Substitutions in a minibinder against a DUF615 protein

The target was a DUF615 domain-containing protein from a Gammaproteobacteria bacterium.

Target sequence: MANSKPSKSAKKRVFLELQALGEQLLRLTEEQLRNMDLDENLFDAVIAAAQMKSHGALRRQCQLIGKLMRNVDPEPIHRALDTFQHQEKTAKDVFRRAEEWRDRIVQCGHPGLHEFFDMTGRENGDLSVLLNEYASTRADSGRRTLQRKIFRLVHAELTTMVQNCAV

Starting minibinder: SADEQLEIVRRIIERVAAEGGEPAQDFLIYFPLARRLAGSPAFRELRRELERRVAAARDPEEKVDALQDFFHRVLAASR

Predicted structure:
Amino acid sequence: MANSKPSKSAKKRVFLELQALGEQLLRLTEEQLRNMDLDENLFDAVIAAAQMKSHGALRRQCQLIGKLMRNVDPEPIHRALDTFQHQEKTAKDVFRRAEEWRDRIVQCGHPGLHEFFDMTGRENGDLSVLLNEYASTRADSGRRTLQRKIFRLVHAELTTMVQNCAV
Amino acid sequence: SADEQLEIVRRIIERVAAEGGEPAQDFLIYFPLARRLAGSPAFRELRRELERRVAAARDPEEKVDALQDFFHRVLAASR
Repeated sequence: MANSKPSKSAKKRVFLELQALGEQLLRLTEEQLRNMDLDENLFDAVIAAAQMKSHGALRRQCQLIGKLMRNVDPEPIHRALDTFQHQEKTAKDVFRRAEEWRDRIVQCGHPGLHEFFDMTGRENGDLSVLLNEYASTRADSGRRTLQRKIFRLVHAELTTMVQNCAV
Repeated sequence: SADEQLEIVRRIIERVAAEGGEPAQDFLIYFPLARRLAGSPAFRELRRELERRVAAARDPEEKVDALQDFFHRVLAASR
């Protein structure tokens, strides 16, 4: 690199990016923050910000956090935030996918169940039994009960898949 | 506090699982997300409704239903 220093516009842009990155830390739980091996001053500043109720105090604390961010390598923080955001998205997706698969299974019958088994790579005889019972049940309350049982088995299978991939 | 709210929910899950409601344990994956919401008045209202439904439930399956509905609503609120 040449000996020239960054322009005022480049410095302002980097500072604002670091402040925004630091503000994302406020969305994390204390447990998540402890697992990031943050600088102690930065960690304390983030914990203090989470307890502030005044908009003005919080804004000033976020500026302090941004200043502290200048003294640390931001890339491990980026990677940890991406990991946490992915984990939360994956969990949200498990519940949504379990609902969608439950609906597909009851709508499509055994072809839908076969698609689910192909996707998971495992067969589940309890699901087959529940689907057969669902097909022979006419009462709305009985069908709702069976749909909830199907959801729980589908959800358990999807949860297992996510946990096995979380290495 | 958020920690206290989540501890109440955790104890419900553990008790329901021990009573034969084993699927309740599968909802633990949502705790990191739920913790970010647990300080809010809306979360406290959802937690109180969960407690009422669990207390009124006749069997572990109905208690798992209450937990499933609780996490469905927590996830909806997180969007």

All structures and binding changes described here were computed, and none was observed in an experiment.

The starting design served as the first template, meaning the best design so far. The first mutant changed its Val64 to Tyr and Gln68 to Glu, residues that had rested against target Arg152 and Phe151, respectively. The pair was predicted to weaken binding greatly. No reliable bound structure emerged, though crowding at position 64 or a charge beside the target's aromatic ring could have been responsible.

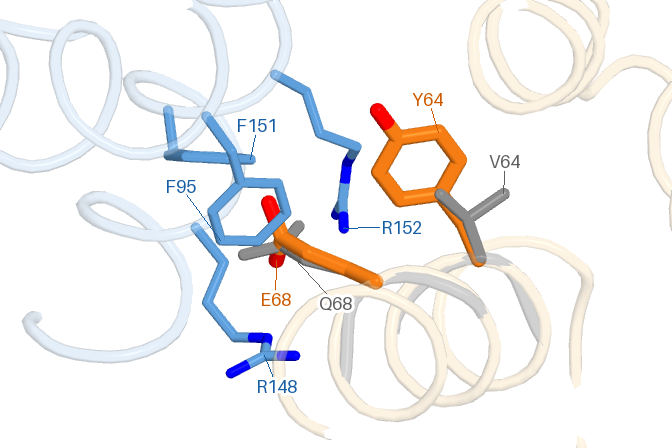
Gln68 to Glu and Val64 to Tyr near target Phe151 and Arg152, with old side chains gray, new ones orange and target residues blue. These views use one predicted model apiece and draw its polar contacts as dashes; the description keeps to bonds found in a majority of the models.

The second mutant changed Asp3 to Glu, Pro23 to Ala, Phe31 to Leu and Leu33 to Ile. Pro23 had touched target Arg152 and Leu33 target Glu88 and Lys92, while the others lacked stable contacts. Predicted binding was essentially unchanged, and the template stayed. Ile33 kept both neighbors and Ala23 only grazed Arg152, so these modest swaps seemed tolerated.

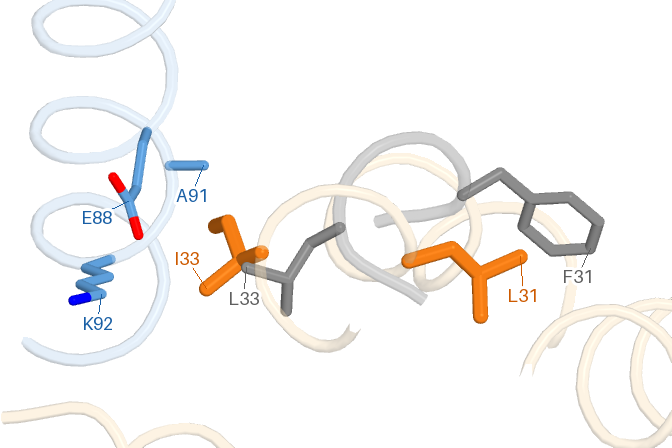
Leu33 to Ile and Phe31 to Leu, with target Glu88, Ala91 and Lys92.

Next came Phe27 to Glu, Arg36 to Glu, Glu61 to Gln and Gln68 to Phe. On the target, Phe27 had met His155 and Gln68 had met Phe151, while Arg36 formed a salt bridge with Glu88, and Glu61 with Lys149 and Arg152. Predicted binding fell steeply, and the binder could not be placed with confidence. Disrupting charge pairs while replacing a ring with an acid was probably too much.

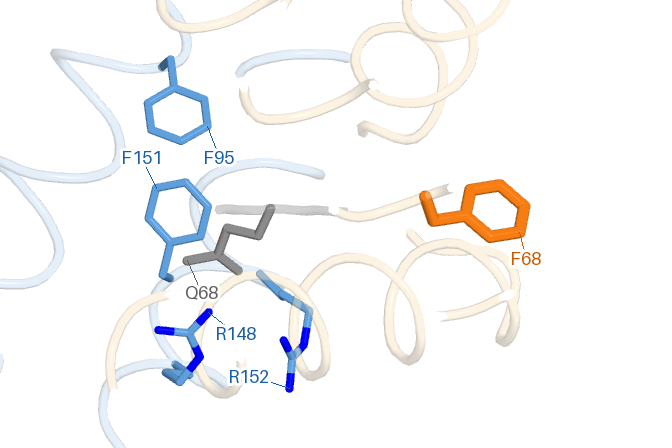
Gln68 to Phe beside target Phe95, Arg148, Phe151 and Arg152.

Arg36 to Glu was then paired with Val64 to Thr, altering the partners of target Glu88 and Arg152. This was predicted to diminish binding. Glu36 paired with target Arg27 instead, and Thr64 still touched Arg152, but the binder's Asp26, Phe27 and Ile29 each lost packing. The new salt bridge apparently did not make up for the losses.

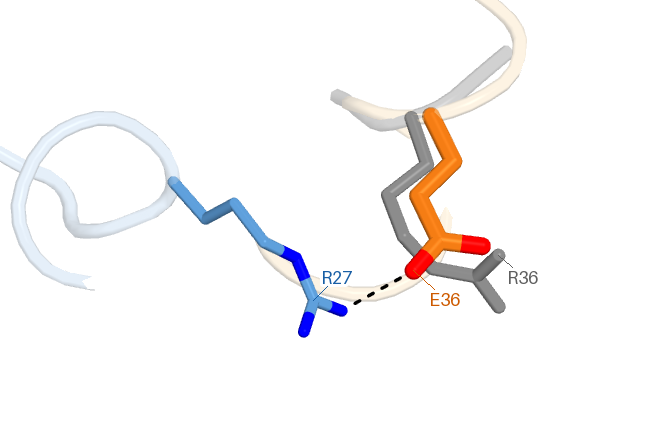
Arg36 to Glu with target Arg27.

The fifth mutant carried Tyr30 to Ser, Arg36 to Asp, Glu61 to Asp and His72 to Met. Tyr30 had nestled among target Ala91, Phe95 and His155, hydrogen bonding to His155 and the Phe95 backbone. His72 had also touched Phe95, and Arg36 and Glu61 had made their salt bridges. The set was predicted to weaken binding. Met72 kept its contact, but Ser30 and Asp61 hardly reached their partners, suggesting they were too short. Asp36 paired with target Arg27 but sat near the like-charged Glu88.

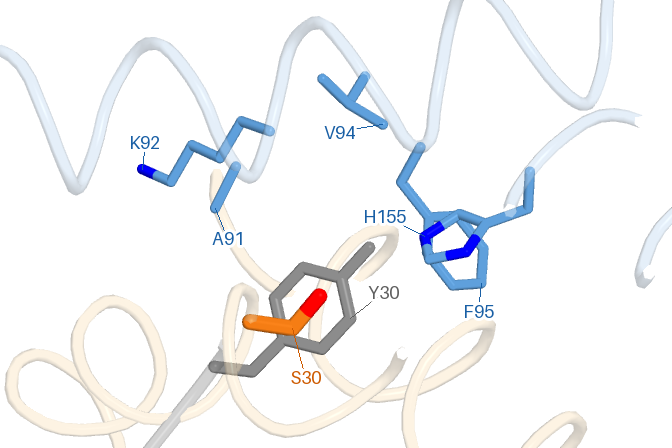
Tyr30 to Ser among target Ala91, Phe95 and His155.

Pro32 to Arg and His72 to Lys replaced a residue that brushed target Gln32 and Glu88 and one that lay against target Phe95. Predicted binding held level, so neither was kept. Arg32 packed against Gln32, while Lys72 retained Phe95 and formed a salt bridge with target Glu99. The added contacts brought no evident benefit, perhaps because exposed charges already interact well with water.

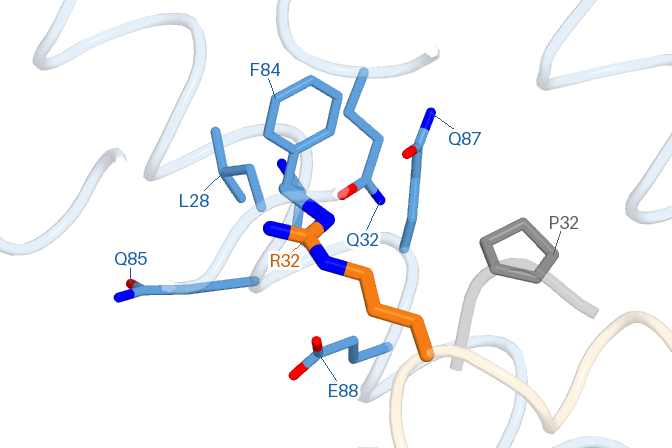
Pro32 to Arg near target Gln32, Gln87 and Glu88.

The seventh mutant combined Asp26 to Asn, Tyr30 to His, Gln68 to Met and Asp69 to Asn. On the target, Asp26 had touched Ala156, Tyr30 the site between Phe95 and His155, and Gln68 Phe151, while Asp69 paired with Arg148. Binding was predicted to weaken. Asn26 and Met68 kept their neighbors. His30 still bonded to His155 but traded the Phe95 backbone for that of target Ala91, and Asn69 lost Arg148. The smaller ring and the missing charge were both plausible costs.

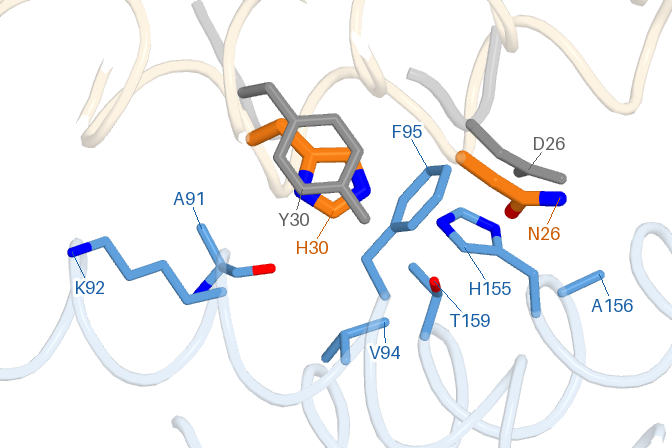
Tyr30 to His and Asp26 to Asn, with target Ala91, Phe95, His155 and Ala156.

Asp26 and Phe27, which lay against target Ala156 and His155, were then both changed to Leu. The double substitution was predicted to diminish binding. Leu26 reached Ala156 and Thr159, but Leu27 scarcely met His155, and the binder shifted, losing Tyr30's hydrogen bond to the target backbone. A flat ring may suit His155 better than a branched side chain.

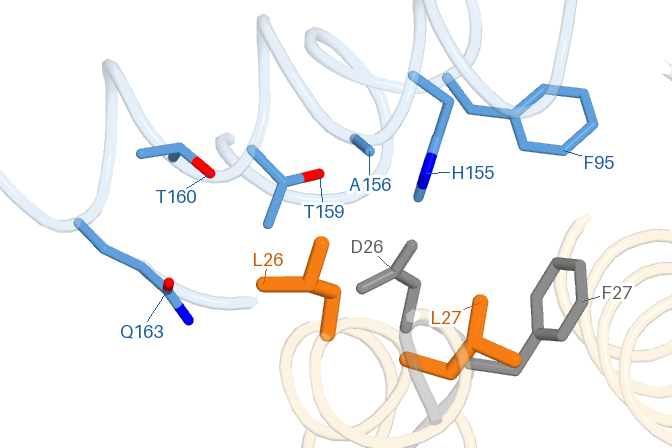
Asp26 to Leu and Phe27 to Leu by target His155, Ala156 and Thr159.

The ninth mutant changed Leu33 to Ile and His72 to Tyr, where the old residues had touched target Glu88 and Lys92, and target Phe95, respectively. It was predicted to strengthen binding and became the template. Ile33 rested on Lys92, and Tyr72 spanned Phe95 and Glu99. Since Ile33 had already appeared in a neutral mutant, the larger ring was the likelier contributor, although neither substitution was tested alone.

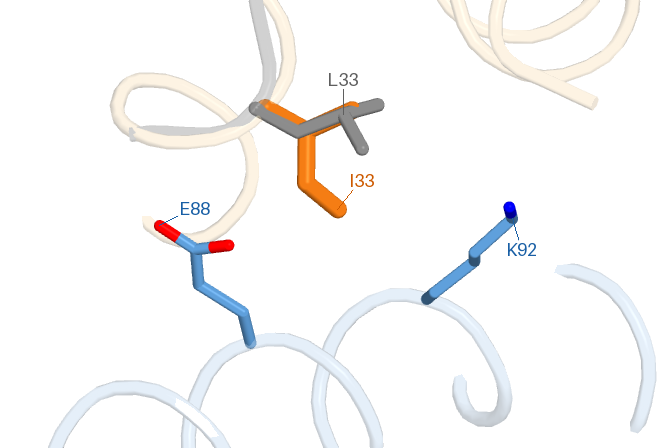
Leu33 to Ile beside target Glu88 and Lys92.

That template received Arg36 to Asn, Glu61 to Phe, Phe71 to Leu and Arg79 to Lys. Arg36 had paired with target Glu88, Glu61 now only skimmed target Lys149 and Arg152, Arg79 grazed target Lys92, and Phe71 had no stable target contact. The changes were predicted to weaken binding. Phe61 packed against Thr145, Lys149 and Arg152 of the target, but Asn36 gave up the salt bridge, which may have outweighed that gain.

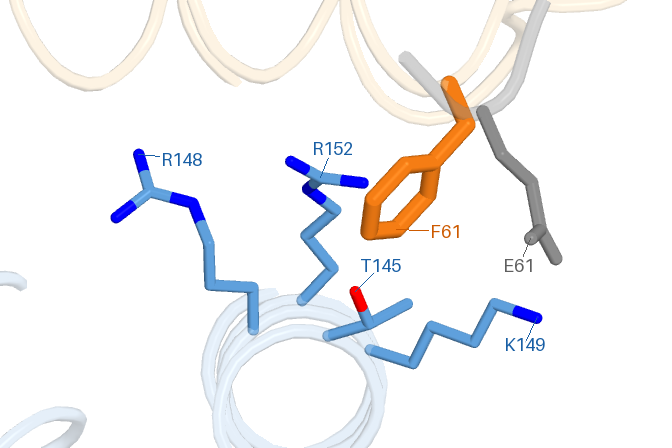
Glu61 to Phe near target Thr145, Lys149 and Arg152.

Tyr30 to Arg and Tyr72 to Asp replaced two rings that both leaned on target Phe95. A large drop in binding was predicted, with no trustworthy complex to inspect. Charged groups were presumably poor replacements for both rings at once around this nonpolar side chain.

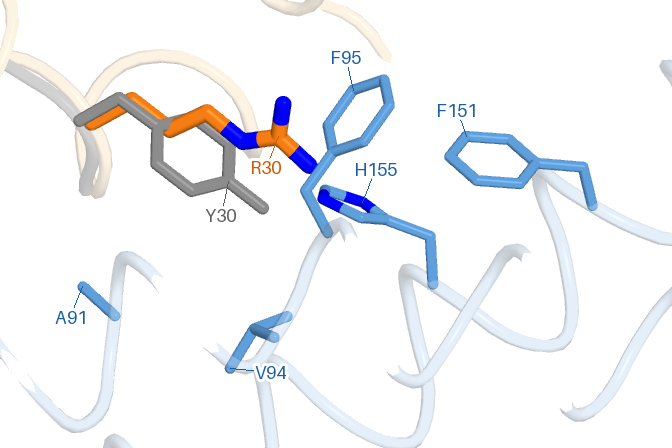
Tyr30 to Arg among target Ala91, Phe95 and His155.

The twelfth mutant changed Phe31 to Leu, Val64 to Ala and Ala77 to Leu. Only Val64 had steadily touched the target, at Arg152. The trio was predicted to boost binding, and all three were carried forward. Ala64 still met Arg152, which gained a salt bridge from binder Glu22, and binder Pro23 reached target Leu153. Leu31 just grazed target Thr29, and Leu77 made no lasting contact. Alanine may have let Arg152 settle more comfortably, but the other substitutions could have helped through the binder's fold.

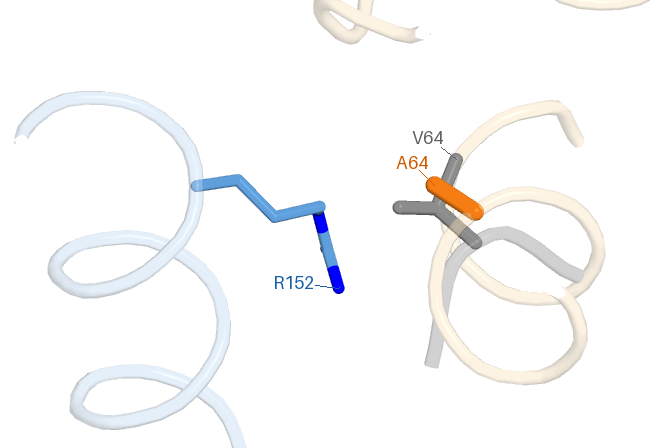
Val64 to Ala against target Arg152.

Glu61 to Arg and Ala64 to Phe followed, at residues that had paired with target Lys149 and touched target Arg152. They were predicted to diminish binding severely. Arg61 put a positive charge beside Lys149, and although Phe64 met Arg152, the binder's Pro23, Asp26 and Phe27 all lost packing. Repulsion and excess bulk probably pried this region away.

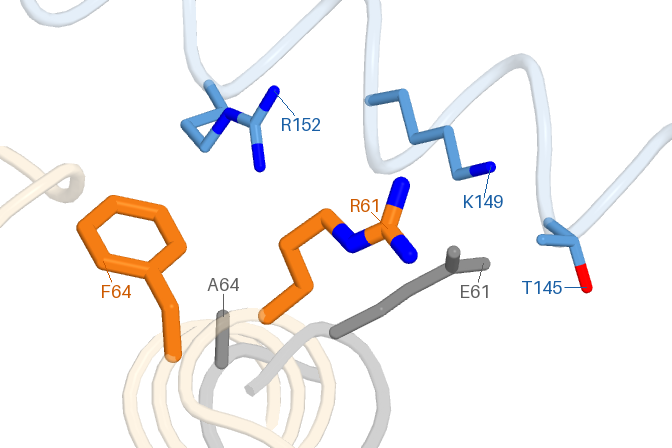
Glu61 to Arg and Ala64 to Phe, with target Thr145, Lys149 and Arg152.

The fourteenth mutant carried Asp3 to Glu, Glu4 to Arg, Arg36 to Lys and Ser40 to Thr. Asp3 had brushed target Ala50, Arg36 had paired with target Glu88 while lying near the positive Lys92, and the others had no regular partners. Together they were predicted to strengthen binding, making this the template. Lys36 kept the salt bridge and packed against target Arg27 and Glu88, possibly fitting better among these charges. Arg4 and Thr40 made no steady contacts and Glu3 approached the like-charged target Glu30, so the contacts explained the gain only partly.

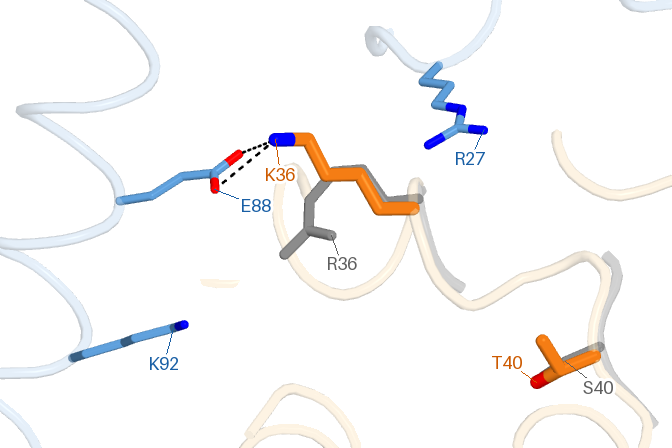
Arg36 to Lys and Ser40 to Thr, with target Arg27, Glu88 and Lys92.

Leu6 to Phe, Arg10 to Tyr, Phe27 to Asp and Pro32 to Glu came next. The old residues had met target Thr29, Glu31 (through a salt bridge), His155 and Gln32, respectively. This set was predicted to weaken binding sharply and yielded no dependable structure. An acid at position 27 was again a suspect, though the lost Arg10 charge could also have mattered.

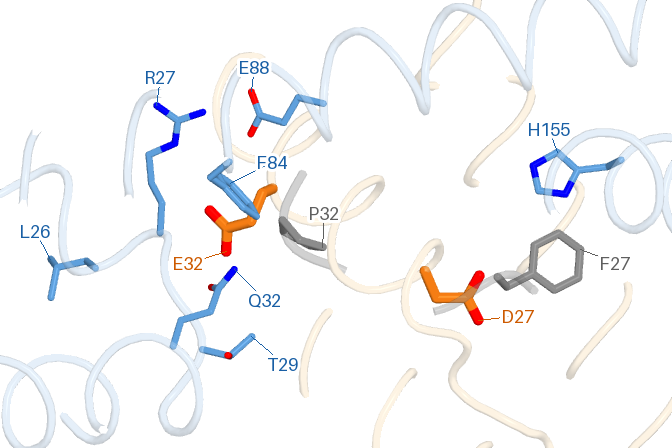
Pro32 to Glu and Phe27 to Asp near target Gln32, Glu88 and His155.

The sixteenth mutant changed Glu22 to Phe, Tyr30 to Arg, Glu61 to Ala and Gln68 to Glu. On the target, Glu22 and Gln68 had engaged Arg152, Gln68 also touched Phe151, Glu61 paired with Lys149, and Tyr30 bonded to His155 and the Ala91 and Phe95 backbones. Predicted binding diminished drastically, and the binder's position became uncertain. Removing the tyrosine along with acids facing the basic patch likely left too little support.

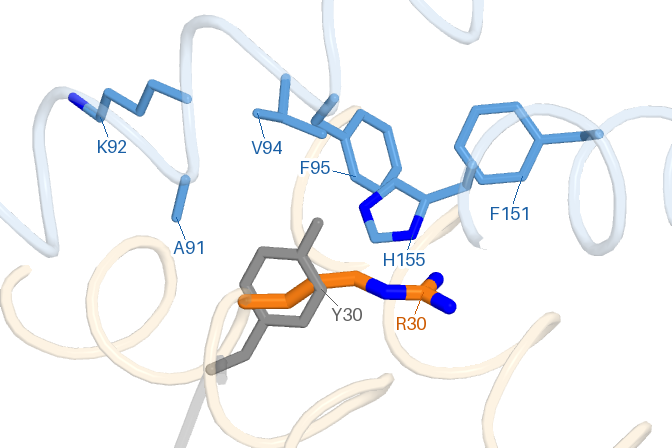
Tyr30 to Arg beside target Ala91, Phe95, Phe151 and His155.

Another mutant combined Arg35 to Phe, Glu61 to Asn and Ala64 to Thr. Arg35 had touched target Thr29 and hydrogen bonded to the backbone of target Leu26 and Leu28, while Glu61 and Ala64 met target Lys149 and Arg152. Binding was predicted to stay about the same, and the template was retained. Phe35 lay along target Arg27, Leu28 and Thr29, Asn61 bonded to Arg152, and Thr64 still touched it, but binder Asp65 lost target Arg148. Gains and losses seemed to cancel.

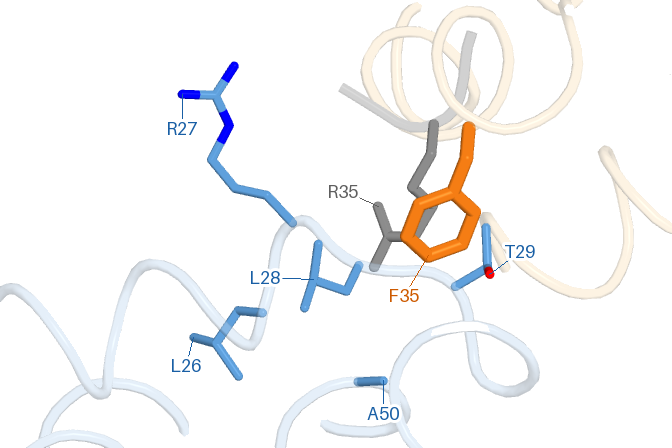
Arg35 to Phe along target Leu26, Arg27, Leu28 and Thr29.

The best design overall was the fourteenth mutant, with a confidently modelled interface and predicted binding far stronger than the start. It carried Glu3, Arg4, Leu31, Ile33, Lys36, Thr40, Ala64, Tyr72 and Leu77.

Final sequence: SAERQLEIVRRIIERVAAEGGEPAQDFLIYLPIARKLAGTPAFRELRRELERRVAAARDPEEKADALQDFFYRVLALSR

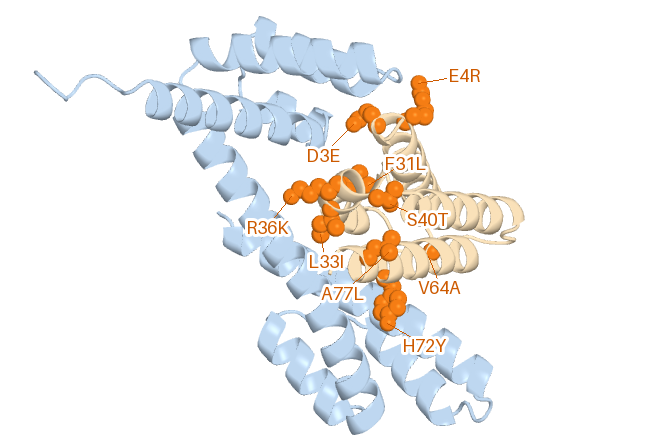
The final complex, with the target pale blue, the binder pale orange and side chains that differ from the start as orange spheres.

Although every substitution was tested alongside others, the predictions favored aromatic binder residues around target Phe95 and His155: Phe27, Tyr72 and the hydrogen-bonding Tyr30, with Leu75 beside Phe95. They also favored acids at binder positions 22, 61, 65 and 69 facing target Arg148, Lys149 and Arg152, though a mutant with Asn61 held level. The best design kept a small residue at 64, Gln68 against target Phe151 and a positive residue at 36, opposite target Glu88. Mutants with acids at 27, 36, 68 or 72, Arg at 61, a large ring at 64 or any tested replacement for Tyr30 were all predicted to bind more weakly.